Residue changes in a nanobody directed at a PqqD family protein

The starting design was a 122-residue nanobody (VHH), modelled with its CDR3 loop lying along a strand of the target, a PqqD family protein from an Alphaproteobacteria bacterium. All structures and binding effects described here were computed, not measured.

Target sequence: MALLRRNPDMTVTTLEDGTFVVDPSTQAIFYLDTLAGGVWTALAEPMSAADLEALLLDAFPDRPRDTIIADLTALLRSMTERGLLLTSSD

Starting design: QVQLVESGGGSVQAGGSLRLSCAASGSTSFIRFMGWYRQAPGKQRELVAAISKGGRINYADFVKGRFTISRDNAKNTVYLQMNSLKPEDTAVYYCKAISYEGRPFSEVEIYWGQGTQVTVSS

Predicted starting complex, target first:
Amino acid sequence: MALLRRNPDMTVTTLEDGTFVVDPSTQAIFYLDTLAGGVWTALAEPMSAADLEALLLDAFPDRPRDTIIADLTALLRSMTERGLLLTSSD
Amino acid sequence: QVQLVESGGGSVQAGGSLRLSCAASGSTSFIRFMGWYRQAPGKQRELVAAISKGGRINYADFVKGRFTISRDNAKNTVYLQMNSLKPEDTAVYYCKAISYEGRPFSEVEIYWGQGTQVTVSS
């Protein structure tokens, strides 16, 4: 089972408008809303996508489950494509 | 993309006033912050004042009530009213805009103007 983890090279700054992640190698800056910021926080330790899904479903019980799952799937793909998240595979 | 054009710089004697303008054009709908930075010769660029789309304002400590930032949302323009100018305010003043979409995850775009010179003589 693949684990997702934060890219350790990224730095995080919380501002009044949200969470911002900086890639120091490119100076790219990414904005994370409450959902994405929550995923980043949860990944203080590596987690599988399935574990993240379960965590978010518990955290947002009054949101539609299918919406949470779809949003998380798209989010994890985007964050991984831009290098914020890493996957471990053996 | 966003273009920023500064105007209103010039020379003034100490104690005088200047009003800087920065007009944003292009893809301006996702601009979240605009503000003013300055850079004196041999120094790093430093924040002067910033204003959010919602009107929240942040001033550097050295401003001490002498400068006022304001925004005309209809014109996508920010202004810096600079009063009680001192020789240490001499610098190139740069407009900055910060833009990002309201999606859960998006890249932040930072735009700078070319700068306008402010010179305060004693």

Residues were numbered sequentially along each chain, not by an antibody scheme. Binder Pro104, Ser106 and Val108 made main-chain hydrogen bonds with target Asp33, Tyr31 and Ile29, respectively. Binder Phe105 sat in a largely hydrophobic pocket between the target's strand (Phe30, Leu32), helical residues (Leu75, Ser78, Met79, Arg82) and loop residue Leu84, while binder Glu107 formed a salt bridge with target Arg82. Binder Tyr100 and Val108 covered target Phe20 and Tyr31, and binder Phe33, Arg56 and Tyr100 met the target's loop residue Asp17. This design served as the first lead.

1. Taken together, Glu101Gln, Pro104Ile and Val108Leu in CDR3 appeared to disfavor binding strongly in the model. Gln101 lost the marginal contact of Glu101 with target Tyr31. Ile104 kept the main-chain bond to target Asp33 and also reached Asp71 and Leu75, while Leu108 retained the partners of valine. These contacts did not explain the decline, although losing the rigidity of proline may have contributed.

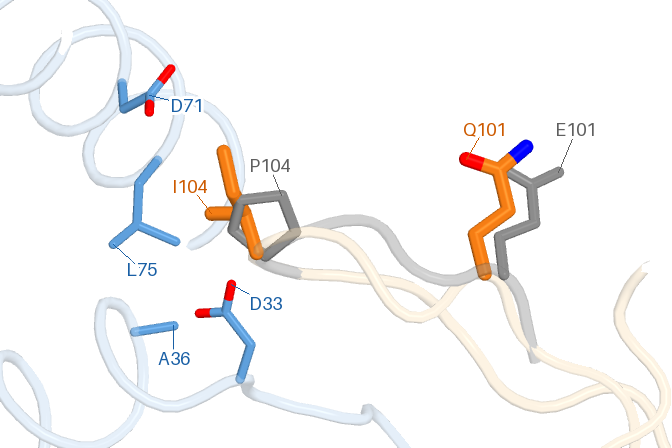
Pro104Ile and Glu101Gln, with old side chains in gray, new ones in orange, and target Asp33, Ala36, Asp71 and Leu75 in blue. These views use one predicted model apiece and draw its polar contacts as dashes; a bond that most other predictions lack is treated as absent in the text.

2. Phe33Ile in CDR1, with Glu107Pro and Val108Ala, was expected to weaken the complex greatly. The variant could not be placed reliably on the target. In the current lead, Phe33 rested against target Asp17, Glu107 paired with target Arg82, and Val108 lay against target Phe20, Ile29, Phe30 and Tyr31. Proline cannot form that salt bridge and tends to disrupt strand pairing, and alanine would cover less of the hydrophobic patch.

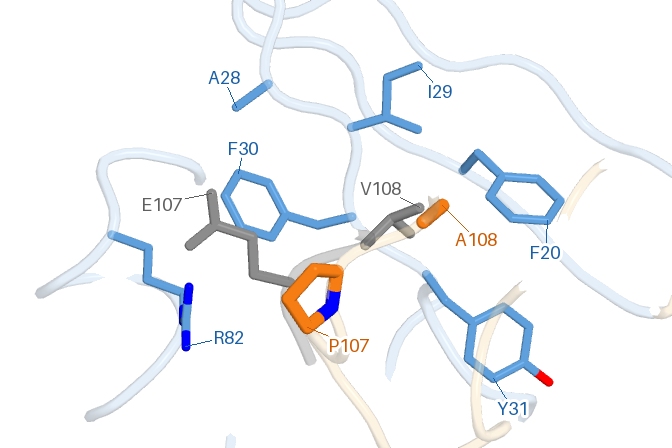
Val108Ala and Glu107Pro with target Phe20, Ile29, Phe30, Tyr31 and Arg82.

3. In this model, Phe33Asn, Tyr100Phe and Glu107Met appeared to leave the binder much worse at binding the target. No dependable binding geometry emerged. Phenylalanine lacks the hydroxyl through which Tyr100 presumably hydrogen-bonded to target Asp17, and methionine offers no charge to target Arg82. Losing polar interactions at separate parts of the site was a plausible cause, though no change was isolated.

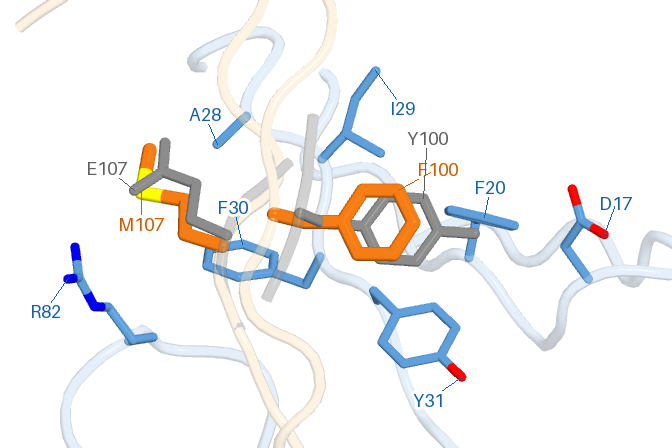
Glu107Met and Tyr100Phe with target Asp17, Phe20, Phe30, Tyr31 and Arg82.

4. As a set, Tyr100Phe, Phe105Tyr and Val108Ser were predicted to disfavor binding strongly. The bound position became uncertain, leaving only the old contacts as a guide. The changes removed a hydroxyl near target Asp17, where one could hydrogen-bond, and added hydroxyls at positions that had faced the mostly nonpolar pocket and the patch around target Phe20, where burying them may have been costly.

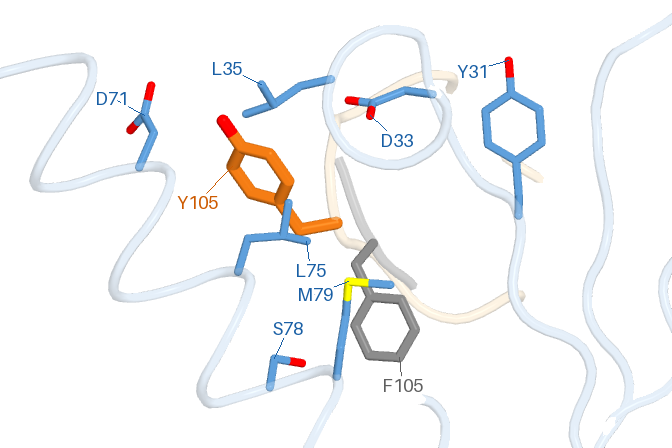
Phe105Tyr with target Tyr31, Asp33, Leu75, Ser78 and Met79.

5. Arg56Ser in CDR2, with Pro104Asn and Phe105Tyr, was expected to weaken the complex. The short, neutral Ser56 gave up the salt bridges of arginine to target Glu16 and Asp17. Asn104 kept the main-chain bond to target Asp33 and gained a further hydrogen bond with it, and Tyr105 stayed in the pocket but no longer touched target Leu84. The lost charge pairing or a poorer pocket fit may have outweighed the added bond.

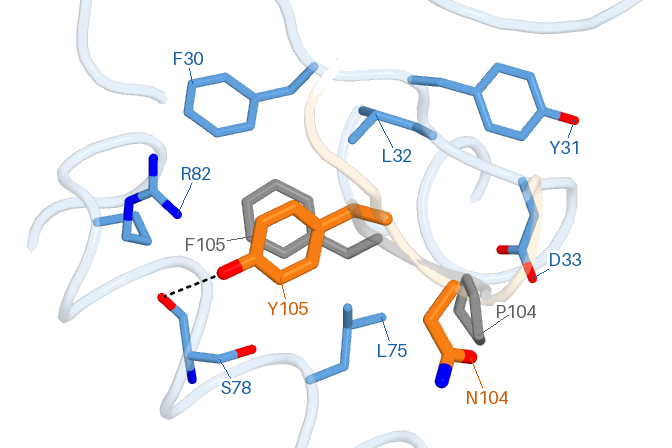
Phe105Tyr and Pro104Asn with target Phe30, Leu32, Asp33, Leu75, Ser78 and Arg82.

6. In this model, Phe33Leu, Tyr100His and Ser106Phe appeared to make the nanobody a far poorer binder. Its placement was too uncertain to assign contacts. Histidine would offer target Phe20 and Tyr31 a smaller, more polar ring than Tyr100 had. Ser106 had bonded to target Tyr31 through its main chain, and a bulky phenyl group might have crowded that pairing.

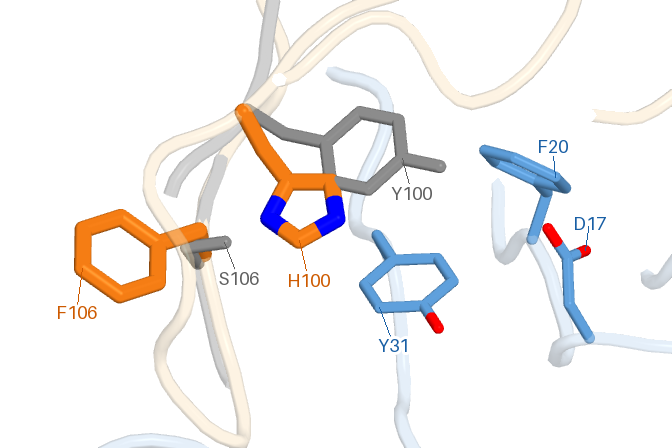
Ser106Phe and Tyr100His with target Asp17, Phe20 and Tyr31.

7. Taken together, Arg103Tyr, Phe105Asp and Glu107Tyr were computed to disfavor binding heavily. No well-defined complex resulted. Arg103 had only grazed target Tyr31 and Asp33, so the other changes seemed likelier causes: aspartate put a charge at the position that had filled the hydrophobic pocket, and Tyr107 could not form a salt bridge with target Arg82.

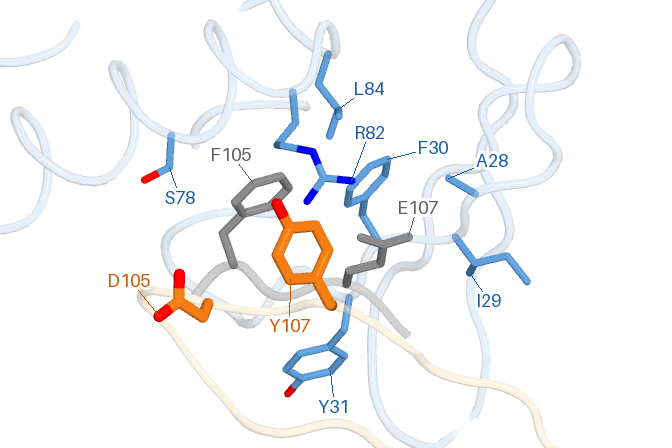
Phe105Asp and Glu107Tyr, with the variant laid onto the earlier design's pose, beside target Phe30, Tyr31, Ser78, Arg82 and Leu84.

8. Glu107Asp alone was expected to weaken the complex greatly. Glu107 had leaned on target Phe30 while pairing with Arg82, whereas the variant had no reliable bound position. Aspartate keeps the charge but is one methylene shorter, which suggested that reach or packing mattered here, at least in the starting design.

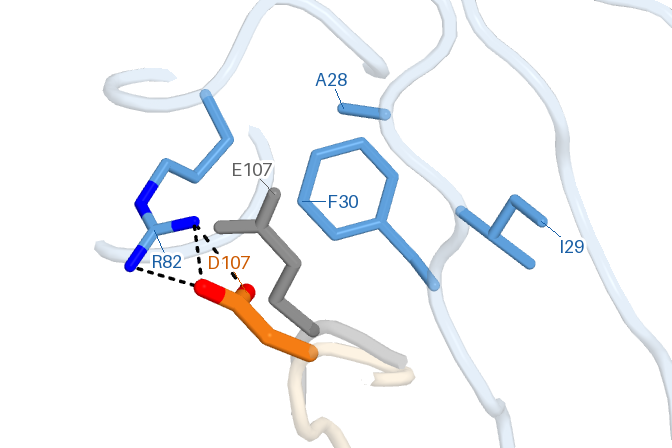
Glu107Asp with target Ala28, Ile29, Phe30 and Arg82.

9. In this model, Arg56Gly, Ser106Gly and Val108Phe appeared to leave the binder much worse at binding. The new contacts could not be established. Gly56 removed the side chain that had paired with target Glu16 and Asp17, Gly106 may have loosened the segment bonded to target Tyr31, and Phe108 may have been too large for the site valine had occupied.

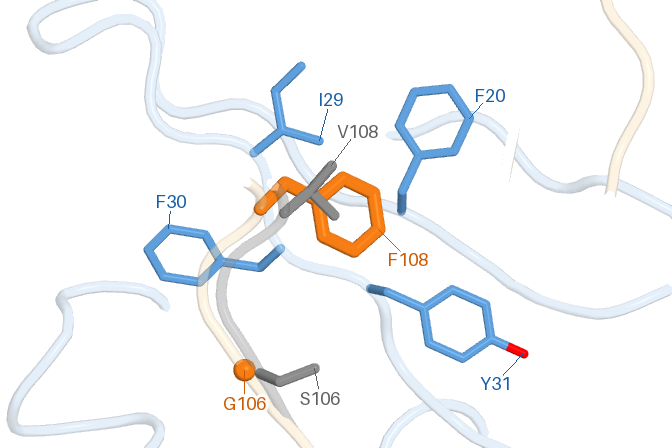
Val108Phe and Ser106Gly with target Phe20, Ile29, Phe30 and Tyr31.

10. Taken on its own, Val108Ile was predicted to disfavor binding strongly. Ile108 preserved the main-chain bond to target Ile29 and still touched Phe20 and Ile29, but lost contact with target Phe30 and Tyr31. That an extra methylene reduced the packing suggested a closely fitted site, in which even a similar β-branched residue could not settle as valine did.

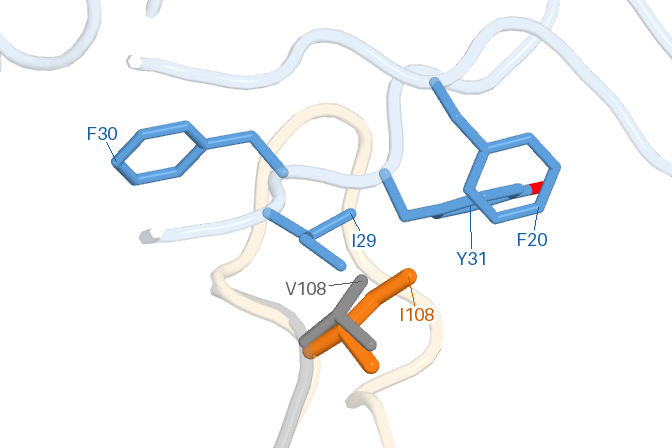
Val108Ile with target Phe20, Ile29, Phe30 and Tyr31.

11. Pro104Val, Glu107Val and Val108Tyr were expected to weaken the complex severely. The model gave no trustworthy arrangement of the two proteins. The changes removed the proline ring beside target Asp33 and the charge facing target Arg82, and placed a large aromatic group at the position facing target Phe20 and Ile29. Any of these could have contributed, and the starting design remained the current lead.

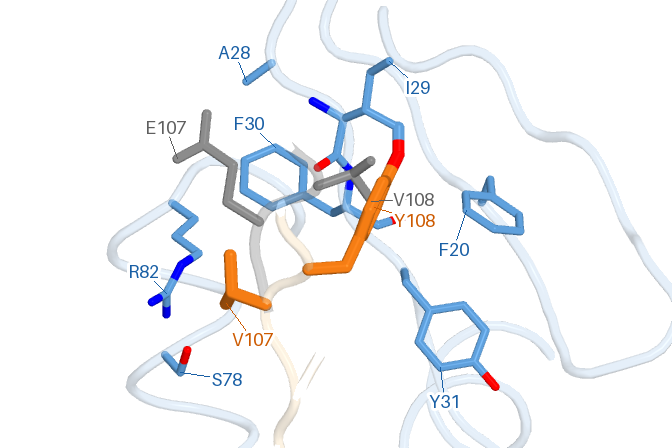
Val108Tyr and Glu107Val with target Phe20, Ile29, Phe30, Tyr31 and Arg82.

12. In this model, Phe33Glu and Met34Thr in CDR1, with Ser106Ala in CDR3, appeared to leave the binder better at binding the target. Glu33 lost the contact of phenylalanine with target Asp17, position 34 had no lasting contact before or after, and Ala106 kept the main-chain bond to target Tyr31. The contacts did not account for the gain, which may have reflected loop conformation. All three changes were carried forward into the current lead.

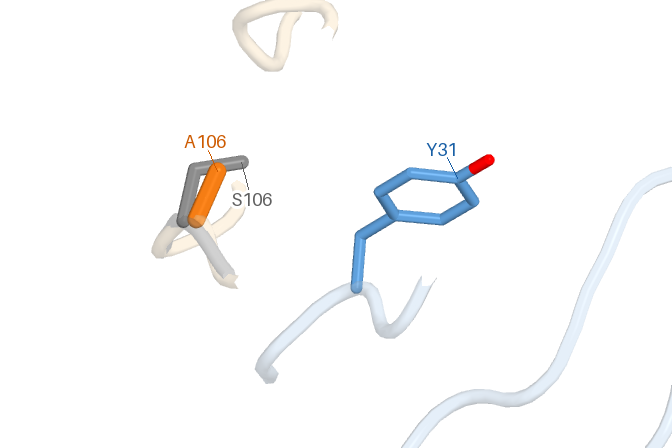
Ser106Ala with target Tyr31.

13. Taken on its own, Phe105Leu appeared to favor binding in the model. Leu105 lay against target Phe30, Leu32, Ser78 and Met79, without the contacts that phenylalanine had made with target Leu75, Arg82 and Leu84. A smaller aliphatic group may have seated more easily between strand and helix while keeping the pocket nonpolar. The variant became the current lead.

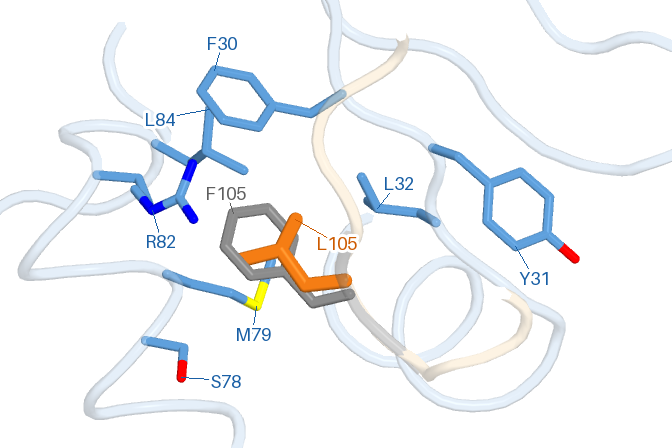
Phe105Leu with target Phe30, Leu32, Ser78, Met79, Arg82 and Leu84.

14. Ile57Thr in CDR2 was expected to leave the strength of the complex essentially unchanged. Although adjacent to binder Arg56, neither isoleucine nor threonine engaged the target persistently, which probably explained why a more polar side chain made little difference. The change was not retained.

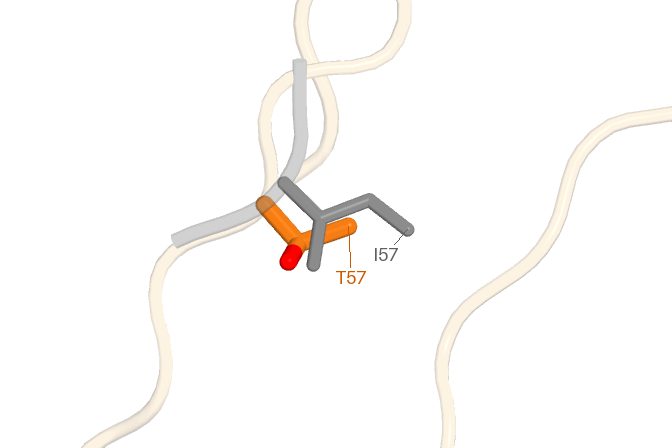
Ile57Thr, with no target residue near enough to be drawn.

15. In this model, Arg32Gln in CDR1 appeared to leave the binder far worse at binding. Neither side chain held a contact with the target, but CDR3 contacts shifted. Binder Pro104 lost its main-chain bond to target Asp33, and binder Leu105 left target Phe30 and Leu32, instead touching Leu75 and forming a main-chain bond with Tyr31. Position 32 thus seemed to influence indirectly how CDR3 lay along the target strand. The current lead was kept.

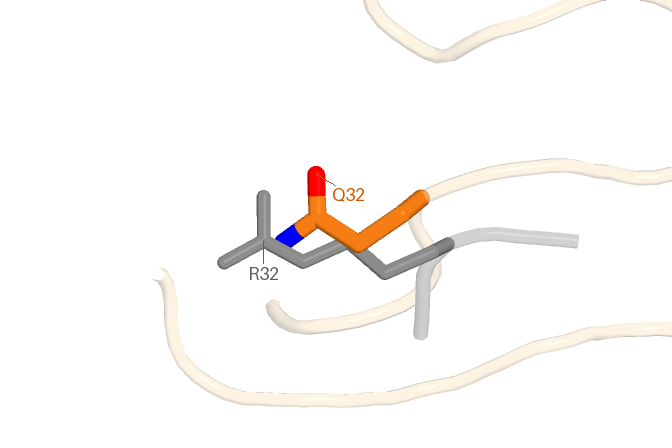
Arg32Gln, with no target residue near enough to be drawn.

16. Taken together, Arg32Gln, Gly102Leu and Glu107Asp were predicted to favor binding. Leu102 rested on target Tyr31, where glycine had made no lasting contact, and binder Ala106 now packed against the same residue. Asp107 kept the salt bridge to target Arg82 but lost contact with Phe30, and Gln32 remained off the interface. Alone, Arg32Gln had been strongly unfavorable in this lead, as had Glu107Asp in the starting design. The added packing around target Tyr31 may have steadied the loop enough to accommodate them, but Gly102Leu was never examined separately. All three changes were retained.

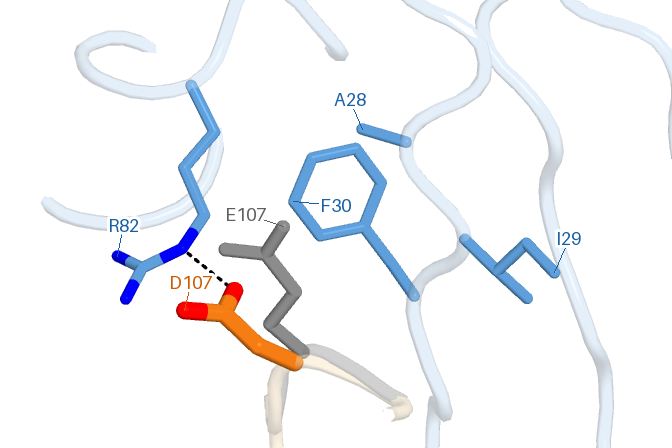
Glu107Asp with target Ala28, Ile29, Phe30 and Arg82.

The design from round 16 was the best overall. It carried Arg32Gln, Phe33Glu, Met34Thr, Gly102Leu, Phe105Leu, Ser106Ala and Glu107Asp, had a confidently modelled interface, and was predicted to bind far better than the starting design.

Final design: QVQLVESGGGSVQAGGSLRLSCAASGSTSFIQETGWYRQAPGKQRELVAAISKGGRINYADFVKGRFTISRDNAKNTVYLQMNSLKPEDTAVYYCKAISYELRPLADVEIYWGQGTQVTVSS

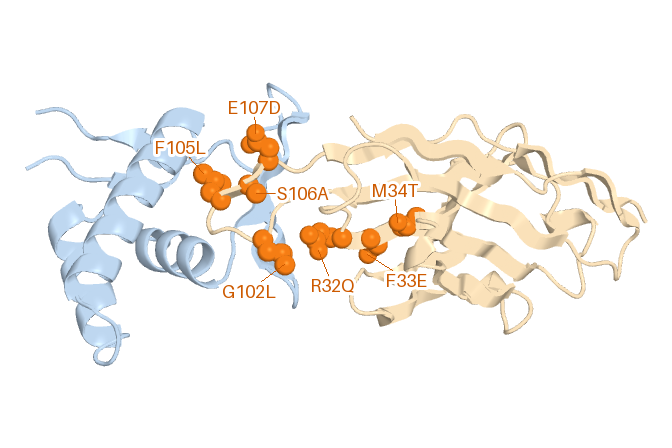
The whole final complex, with the target in pale blue, the binder in pale orange, and side chains that differ from the start as orange spheres.

Overall, the predictions favored a CDR3 paired with the target strand, through main-chain bonds from binder positions 104, 106 and 108 to target Asp33, Tyr31 and Ile29. At 105 they favored a nonpolar side chain in the strand–helix pocket, with leucine ahead of phenylalanine. At 108 they favored valine, even over isoleucine. The best design surrounded target Tyr31 with the aromatic Tyr100, the aliphatic Leu102 and the small Ala106, and it kept Pro104 against target Asp33 and Arg56 paired with target Asp17, although these positions were varied only in combinations. Every lead had an acidic residue at 107 facing target Arg82, with the suitable length apparently depending on the surrounding sequence.

The predictions disfavored variants that made position 105 polar or charged, replaced Val108, Tyr100 or Pro104, removed the charge at 56 or 107, or put glycine or phenylalanine at 106, with most of this evidence coming from combined changes. They also argued against making Arg32Gln or Glu107Asp singly, since these were accommodated only together and alongside Leu102.